# Fitting an antibody Fv to a basic site on an L7Ae-family protein

A surface rich in lysine and arginine poses a double problem: these side chains end in positive charges that are costly to strip of water, yet their stems are greasy. At this site they lie among leucines and a phenylalanine, across helices, loops and a strand. The target is a ribosomal protein L7Ae/L30e/S12e/Gadd45 domain-containing protein from Verrucomicrobiota.

Target sequence: MTEDPINKSPNKPDQSPVERLFPFALRARAVVVGESLLARLKKKLHFILITEDISEHRIEEICRQYSHLPILQCYSVESIESHFGFKNTKVLGFKKGSLAVSIHKELKKTAKRLNLERSQNNGKSAEI

Starting Fv: VH: EVTLKESGPALVKPTQTLTLTCTFSGFPDESDFDEVGWIRQPPGKALEWLANIWLENEKDYNPSLKNRLTISKDTSKNQVVLTMTNMDPVDTATYYCARFDDDGFDVWGQGTMVTVSS VL: DIQMTQSPSSLSASVGDRVTITCLASEDIIPTLAWYQQKPGKAPKLLIYAADNLESGVPSRFSGSGSGTDYTLTISSLQPEDFATYYCQQRLGSPITFGGGTKVEIK

Co-folded model of the target and the binder:
């Protein structure tokens, strides 16, 4: 049995409402990283998160590869490591499920939205 | 159309190890069983979760049974295997395997009844 | 562990009645809640996932609602084939836990 990382110590800084969900998403296996695994689970994803420090060339590749999904840009690589423990990670997928829906809804309020017009053109249940 | 079927012994003696196999059919691809679990139900009682396995090797066990359970997956055979050691009459139940997707078990096997008695 | 308290444990209702089953979680489960129907001698069947999403092929008389700790399954017009036991289930916490079940009997 894996220990629950969600139990915060009293010395940790307060988290934003959405960031409280990140440890739950890890424990529930709702977060997918790695180019090969993301592609394997492509049909199971709700949205893609990319970091702010990713190159514009990589942004274009990801938007093309995952044109059917909402793509949000938020956080640095360092923030991702702090929240999730993933080193040198610039692209995350969030698997379909209530955690991904909740995280997507909250991040849309502040993150830069990519694929917005494709989402509107293609999506019956896609959100802007 | 993916289906699941449990197989294993119907009768087990106390202290023996139970081995159950869940076999996927219907020509699944890798995403059809990326996460699979085992659930049991004693006669007339509620459902009890036992374990999940995600992808090839990420495992999660019911902590009340953790020392007795091992789950493994062989994607080349479309199989997930559960072992449970030191069986006792209170472990008499129907054992189900099920695919876990979108925060729920969306495809279930028919279940296999395991009776533990001398 | 996140405990799921389901109520009532059983109920009787007539065909056409509106039936409501509740599930209380011991802590916020961020609607990682599913509902299952189980008929005697059969495996459970997923009805609702993520608290309010109807699984494909499930009749529209079934609906789910709730958030935080309080969740509800509603059958808007009970049919004879709805005689079954209903379970809620959460997955936010490990272990995955089920409610104790609600047996629905048709008068």
């Amino acid at each position: 049995m894996t220990e629950d990382p969600i139990n915060k110590s009293p010395n940790k800084p307060d988290q934003s409402p959405v960031e409280r969900l990140f440890p739950f998403a890890l424990r529930a296996r709702a977060v997918v990283v790695g180019e090969s695994l993301l592609a394997r689970l492509k049909k199971k994803l709700h949205f893609i998160l990319i970091t702010e420090d990713i190159s514009e060339h990589r942004i274009e590749e990801i938007c093309r590869q995952y044109s059917h999904l909402p793509i949000l840009q938020c956080y640095s690589v360092e923030s991702i490591e702090s929240h999730f423990g993933f080193k040198n990670t610039k692209v995350l997928g969030f698997k379909k499920g209530s955690l991904a829906v909740s995280i997507h809804k909250e991040l849309k309020k502040t993150a830069k939205r990519l694929n917005l017009e494709r989402s509107q053109n293609n999506g019956k249940s896609a959100e802007i | 159309e993916v289906t699941l079927k449990e197989s294993g012994p119907a009768l087990v003696k106390p202290t023996q190890t139970l081995t159950l196999t869940c076999t996927f059919s219907g020509f699944p691809d890798e995403s059809d069983f990326d996460e699979v679990g085992w659930i049991r139900q004693p006669p007339g009682k509620a459902l009890e979760w036992l374990a999940n396995i995600w992808l090839e090797n990420e495992k999660d066990y019911n902590p009340s049974l953790k020392n007795r359970l091992t789950i493994s997956k062989d994607t080349s055979k479309n199989q997930v295997v559960l072992t449970m050691t030191n069986m006792d009459p209170v472990d008499t139940a129907t054992y189900y395997c099920a695919r876990f997707d979108d925060d729920g078990f969306d495809v279930w096997g028919q279940g296999t009844m395991v009776t533990v008695s001398s | 562990d996140i405990q799921m308290t389901q109520s009532p444990s059983s109920l009787s209702a007539s065909v056409g009645d509106r039936v409501t089953i509740t599930c209380l979680a011991s802590e916020d489960i961020i609607p990682t809640l599913a509902w299952y129907q189980q008929k005697p001698g059969k495996a459970p069947k997923l009805l609702i996932y993520a608290a309010d999403n109807l699984e494909s092929g499930v009749p529209s008389r079934f609906s789910g609602s709730g958030s935080g700790t309080d969740y509800t399954l509603t059958i808007s017009s009970l049919q004879p084939e709805d005689f079954a036991t209903y379970y809620c289930q959460q997955r936010l916490g490990s272990p995955i836990t089920f409610g104790g079940g609600t047996k629905v009997e048709i008068k």

Each structure and reported effect rests on a computed prediction of the interface, not on measurement. Numbering runs sequentially along each chain.

Initially, heavy-chain loops meet target R29, the stretch from L37 to K44, K95 and S98. Light-chain loops cover target L21, F24, R27, A28, S98 and L99.

## Heavy-chain D102→R

In CDR-H3, heavy-chain D102 only grazes target K96 and G97. With arginine here, the modelled interface improves, and the candidate becomes the running best. The arginine lies against target K96, so its longer reach probably outweighs the like charge.

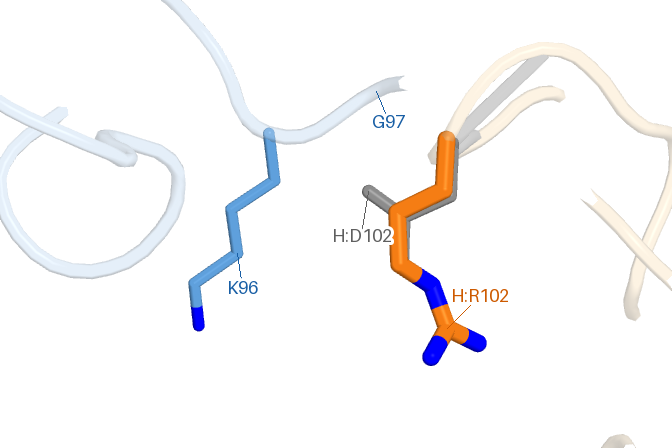
Heavy-chain D102→R beside target K96 and G97, with the old side chain gray, the new one orange and target residues blue. Dashes in these pictures mark polar contacts in a single prediction; some don't hold up in repeat predictions, and the text doesn't count them.

## Heavy-chain E30→Y, W54→Y, R102→W; light-chain A50→Y

Heavy-chain E30 rests against target R40, W54 against target R29 and V32, and R102 against target K96. Light-chain A50 meets target S98. The modelled interface deteriorates sharply, and the running best stands. The candidate cannot be placed reliably, leaving its contacts unknown. The added rings may crowd the site.

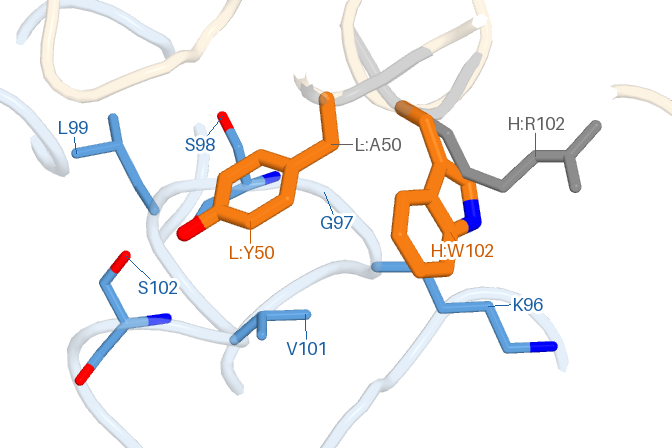
Heavy-chain R102→W and light-chain A50→Y, overlaid on the earlier pose near target K96 to L99.

## Heavy-chain E35→D, L55→V; light-chain P31→N, R91→K

Heavy-chain E35 skims target K95, and heavy-chain L55 contacts target L37 and L41. Light-chain P31 makes a backbone hydrogen bond with target S98, while light-chain R91 bonds to the backbone of target A28, close to positive R29.

Together the replacements improve the modelled interface, and all are kept. Heavy-chain D35 forms a salt bridge with target K95, while V55 touches the target leucines more lightly. Both light-chain hydrogen bonds survive, and the lysine avoids the close approach to target R29. Heavy-chain D34 switches its bridge from target K44 to R40. Better charge placement is a plausible cause, though no replacement is isolated.

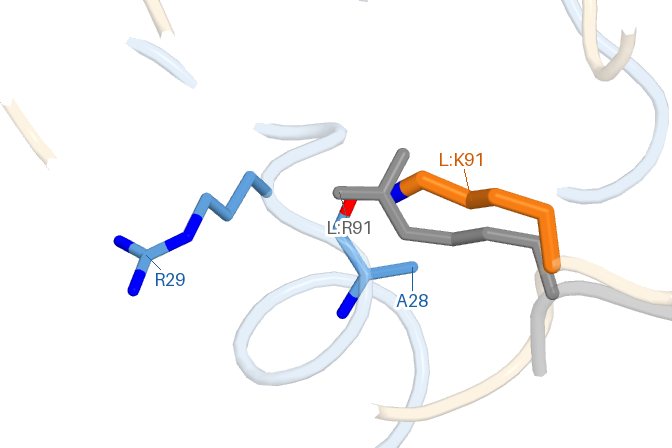
Light-chain R91→K beside target A28 and R29.

## Heavy-chain W54→S

The ring of heavy-chain W54, in CDR-H2, lies against target R29. Serine makes the modelled interface deteriorate, so tryptophan stays. The serine finds no lasting contact, and salt bridges to target R40 disappear elsewhere. A broad ring probably suits the flat end of an arginine.

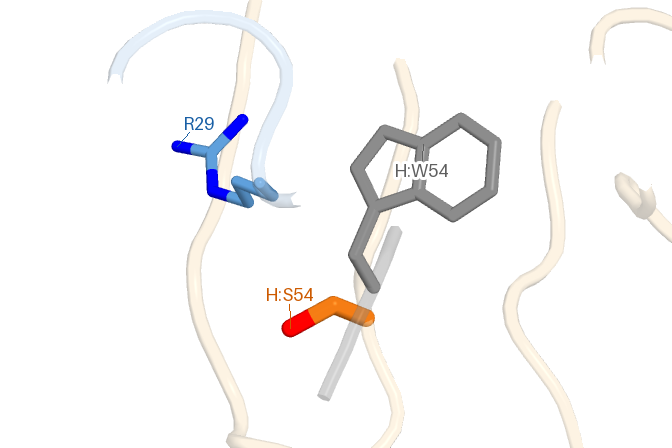
Heavy-chain W54→S beside target R29.

## Light-chain A50→L

Light-chain A50, in CDR-L2, just brushes target S98. The modelled interface deteriorates with leucine, which is discarded. It makes fuller contact with target G97 and S98, so lost contact cannot explain the result; this loop may accommodate bulk poorly.

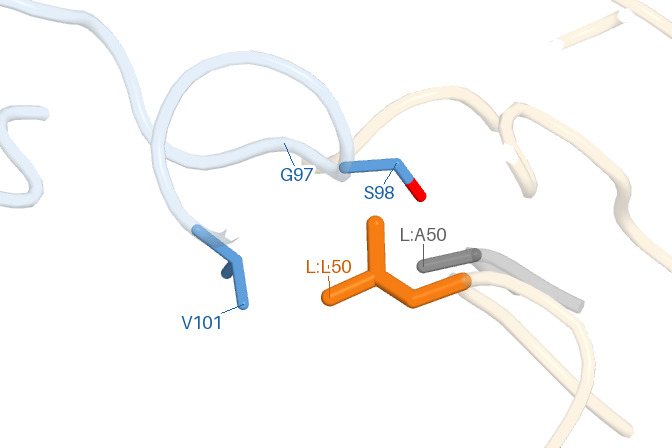
Light-chain A50→L near target G97, S98 and V101.

## Heavy-chain F33→D, D34→E, E58→Q

In CDR-H1, F33 has no stable partner and D34 pairs with target R40. In CDR-H2, E58 pairs with target R29. This candidate improves the modelled interface and takes over as the running best.

Heavy-chain D33 now nestles against target R40 and L41, bridging to the arginine, while the longer E34 reaches target K44. Heavy-chain Q58 holds target R29 by a hydrogen bond in place of a salt bridge. Heavy-chain E56 gains a bridge to target R40 as heavy-chain E30 loses one. The acids seem better spaced along the basic helix, but the credit belongs to the set.

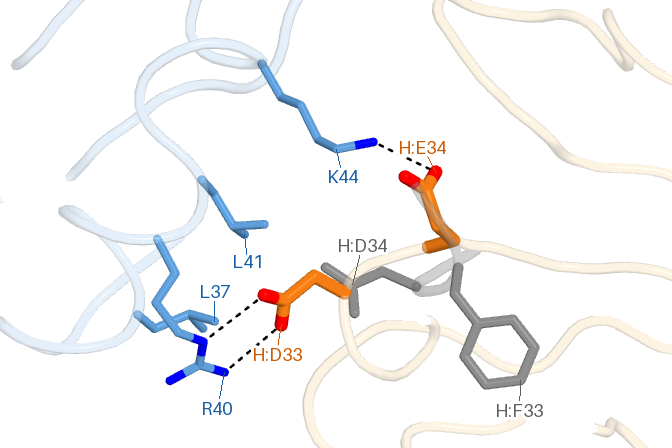
Heavy-chain F33→D and D34→E near target R40, L41 and K44, with the old binder overlaid on the new pose.

## Heavy-chain D33→G, W54→Y, R102→I; light-chain E55→Q

Heavy-chain D33 engages target R40 and L41, W54 meets target R29, and R102 meets target K96. Light-chain E55 has no regular partner. The modelled interface deteriorates, and nothing is kept. Tyrosine and isoleucine preserve their contacts and glutamine stays free, but glycine merely grazes target K44. Losing the bridges from heavy-chain D33 and E56 to target R40 probably contributes.

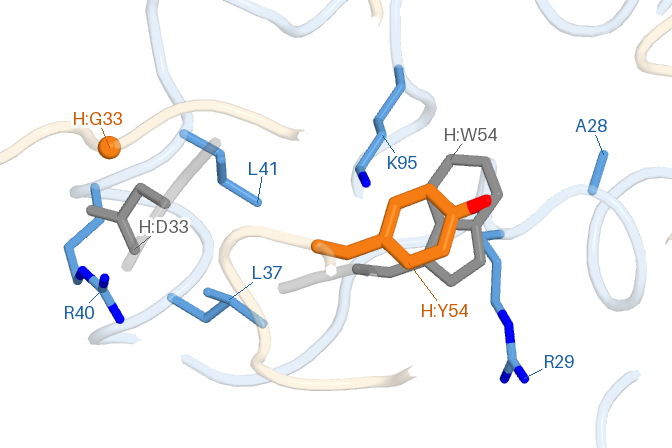
Heavy-chain D33→G and W54→Y near target R29, R40 and L41.

## Heavy-chain R102→K, D103→G; light-chain D52→E

Heavy-chain R102 touches target K96, while D103 lies against target G97 and hydrogen-bonds to the backbone and side chain of target S98. Light-chain D52 makes no lasting contact. A large deterioration of the modelled interface rules this candidate out. Lysine still meets target K96 and glutamate remains unengaged, but glycine loses the bonds to target S98. That suggests an anchoring role for the aspartate, although contacts with target R40 also fall away.

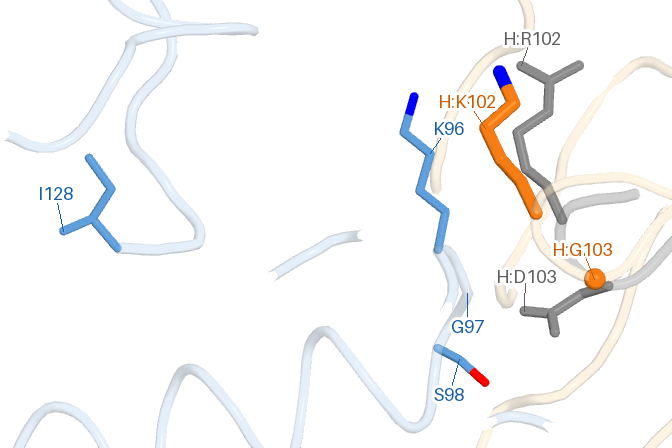
Heavy-chain R102→K and D103→G near target K96, G97 and S98.

## Heavy-chain W54→L, R102→G; light-chain K91→R

The outgoing residues contact target R29, K96 and A28, respectively. The modelled interface deteriorates, leaving the running best unchanged. Leucine and arginine retain the existing partners, whereas glycine only skims target K96 and G97. Heavy-chain D33 also loses its close fit against target R40 and L41. Looser contact may be responsible, but the effects cannot be separated.

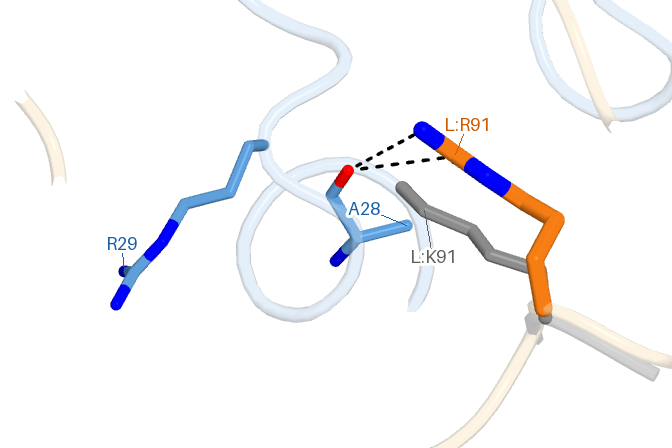
Light-chain K91→R beside target A28 and R29.

## Heavy-chain D101→E

Heavy-chain D101, in CDR-H3, has no persistent target contact. With glutamate the modelled interface is essentially unchanged, so aspartate remains. A salt bridge to target K44 appears, but heavy-chain R99 also comes near that lysine, and repulsion may cancel the gain.

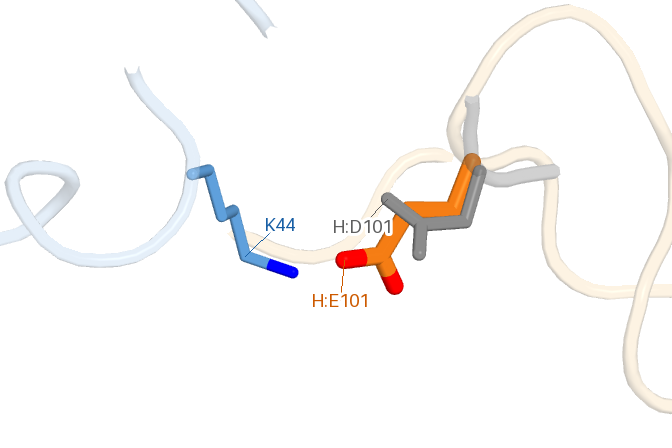
Heavy-chain D101→E beside target K44.

## Light-chain K91→W

From CDR-L3, light-chain K91 touches target A28 and bonds to its backbone. The modelled interface deteriorates greatly, and lysine is retained. Tryptophan keeps those local contacts, yet the heavy chain loses interactions with target R29, R40 and L41. The bulky ring may disturb how neighboring loops sit.

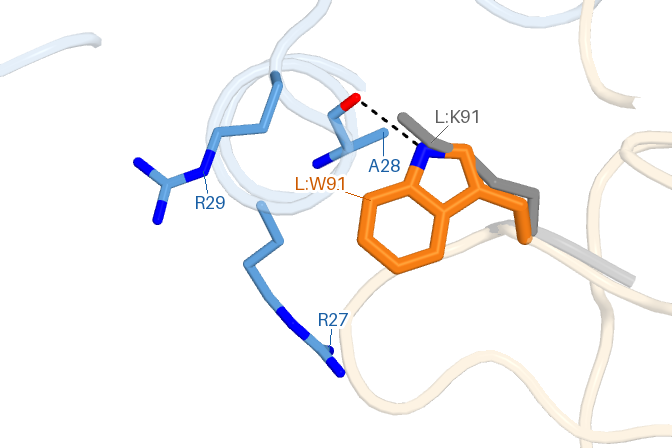
Light-chain K91→W near target R27, A28 and R29.

## Heavy-chain Q58→Y

Heavy-chain Q58 lies against target R29 and hydrogen-bonds to it. The modelled interface holds about level, and the replacement is not adopted. Tyrosine keeps the contact without the hydrogen bond, suggesting that this bond is dispensable.

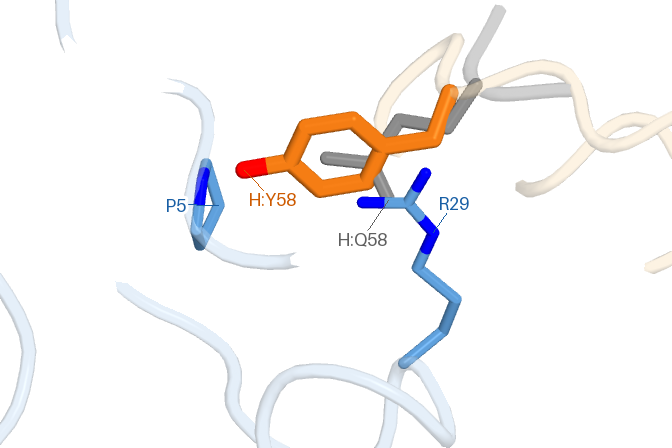
Heavy-chain Q58→Y near target P5 and R29.

## Heavy-chain D33→G, V55→L, R102→I

Heavy-chain D33 engages target R40 and L41, V55 touches target L41, and R102 meets target K96. Here the modelled interface deteriorates severely, and the candidate is dropped. The Fv shifts: glycine has no stable partner, leucine brushes target K44, and isoleucine moves to target G97. Heavy-chain E56 releases target L37 and R40, so the combination probably unseats the loops from that helix.

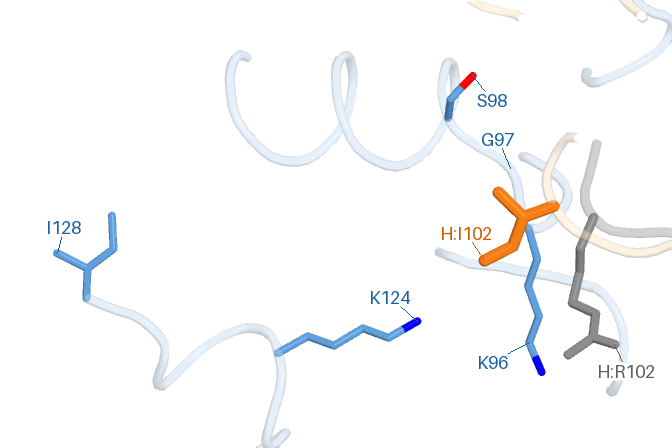
Heavy-chain R102→I near target K96, G97 and S98.

## Light-chain P95→E

Light-chain P95, in CDR-L3, makes no sustained contact with the target. Glutamate improves the modelled interface and joins the running best. It finds no partner either, and light-chain contact with target A28 and L99 lessens, so the contacts do not explain the gain. Altered loop flexibility or long-range attraction to the basic target might contribute.

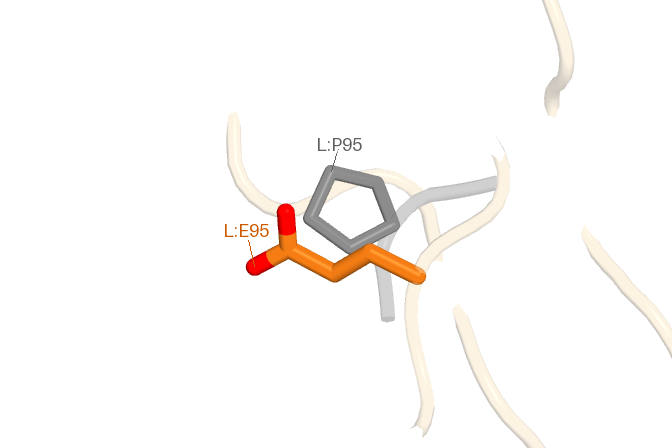
Light-chain P95→E, with no target residue near enough to draw.

## Heavy-chain D33→R, D103→T; light-chain N31→G, L92→G

Heavy-chain D33 contacts target R40, L41 and K44. Heavy-chain D103 and light-chain N31 bond to target S98, and light-chain L92 rests against target F24. The modelled interface deteriorates steeply, and the running best stays. No dependable pose emerges. Reversing a charge beside target R40 while removing other contacting side chains is a likely cause.

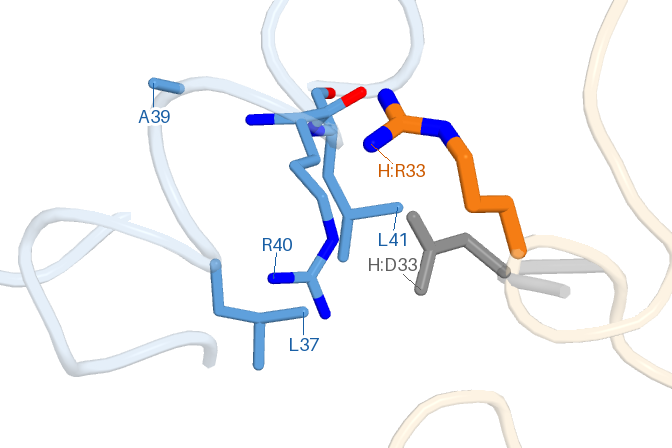
Heavy-chain D33→R, overlaid on the earlier pose near target L37, R40 and L41.

## The resulting design

The best design overall combines heavy-chain F33→D, D34→E, E35→D, L55→V, E58→Q and D102→R with light-chain P31→N, R91→K and P95→E. Its modelled interface is confidently predicted and greatly improved over the start.

Final Fv: VH: EVTLKESGPALVKPTQTLTLTCTFSGFPDESDDEDVGWIRQPPGKALEWLANIWVENQKDYNPSLKNRLTISKDTSKNQVVLTMTNMDPVDTATYYCARFDRDGFDVWGQGTMVTVSS VL: DIQMTQSPSSLSASVGDRVTITCLASEDIINTLAWYQQKPGKAPKLLIYAADNLESGVPSRFSGSGSGTDYTLTISSLQPEDFATYYCQQKLGSEITFGGGTKVEIK

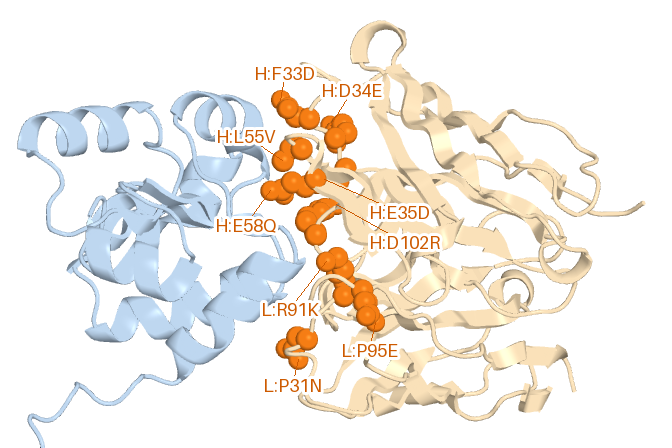
The final complex, with the target pale blue, the binder pale orange and side chains that differ from the start as orange spheres.

The predictions favor acids at heavy-chain 33, 34, 35 and 56, facing target R40, K44 and K95, and aspartate at heavy-chain 103 for hydrogen bonding to target S98. This evidence comes from contacts and grouped replacements. Single replacements support tryptophan at heavy-chain 54 against target R29, a long arginine at heavy-chain 102 against target K96 and, for unclear reasons, glutamate at light-chain 95. Nonpolar side chains complete the modelled fit: heavy-chain V55 covers target L37 and L41, while light-chain I30 and L92 cover the patch around target F24.

The predictions disfavor leucine at light-chain 50, tryptophan at light-chain 91, serine at heavy-chain 54, and combinations that remove the acid at heavy-chain 33 or 103. They reward well-placed charge and close fit more consistently than added bulk.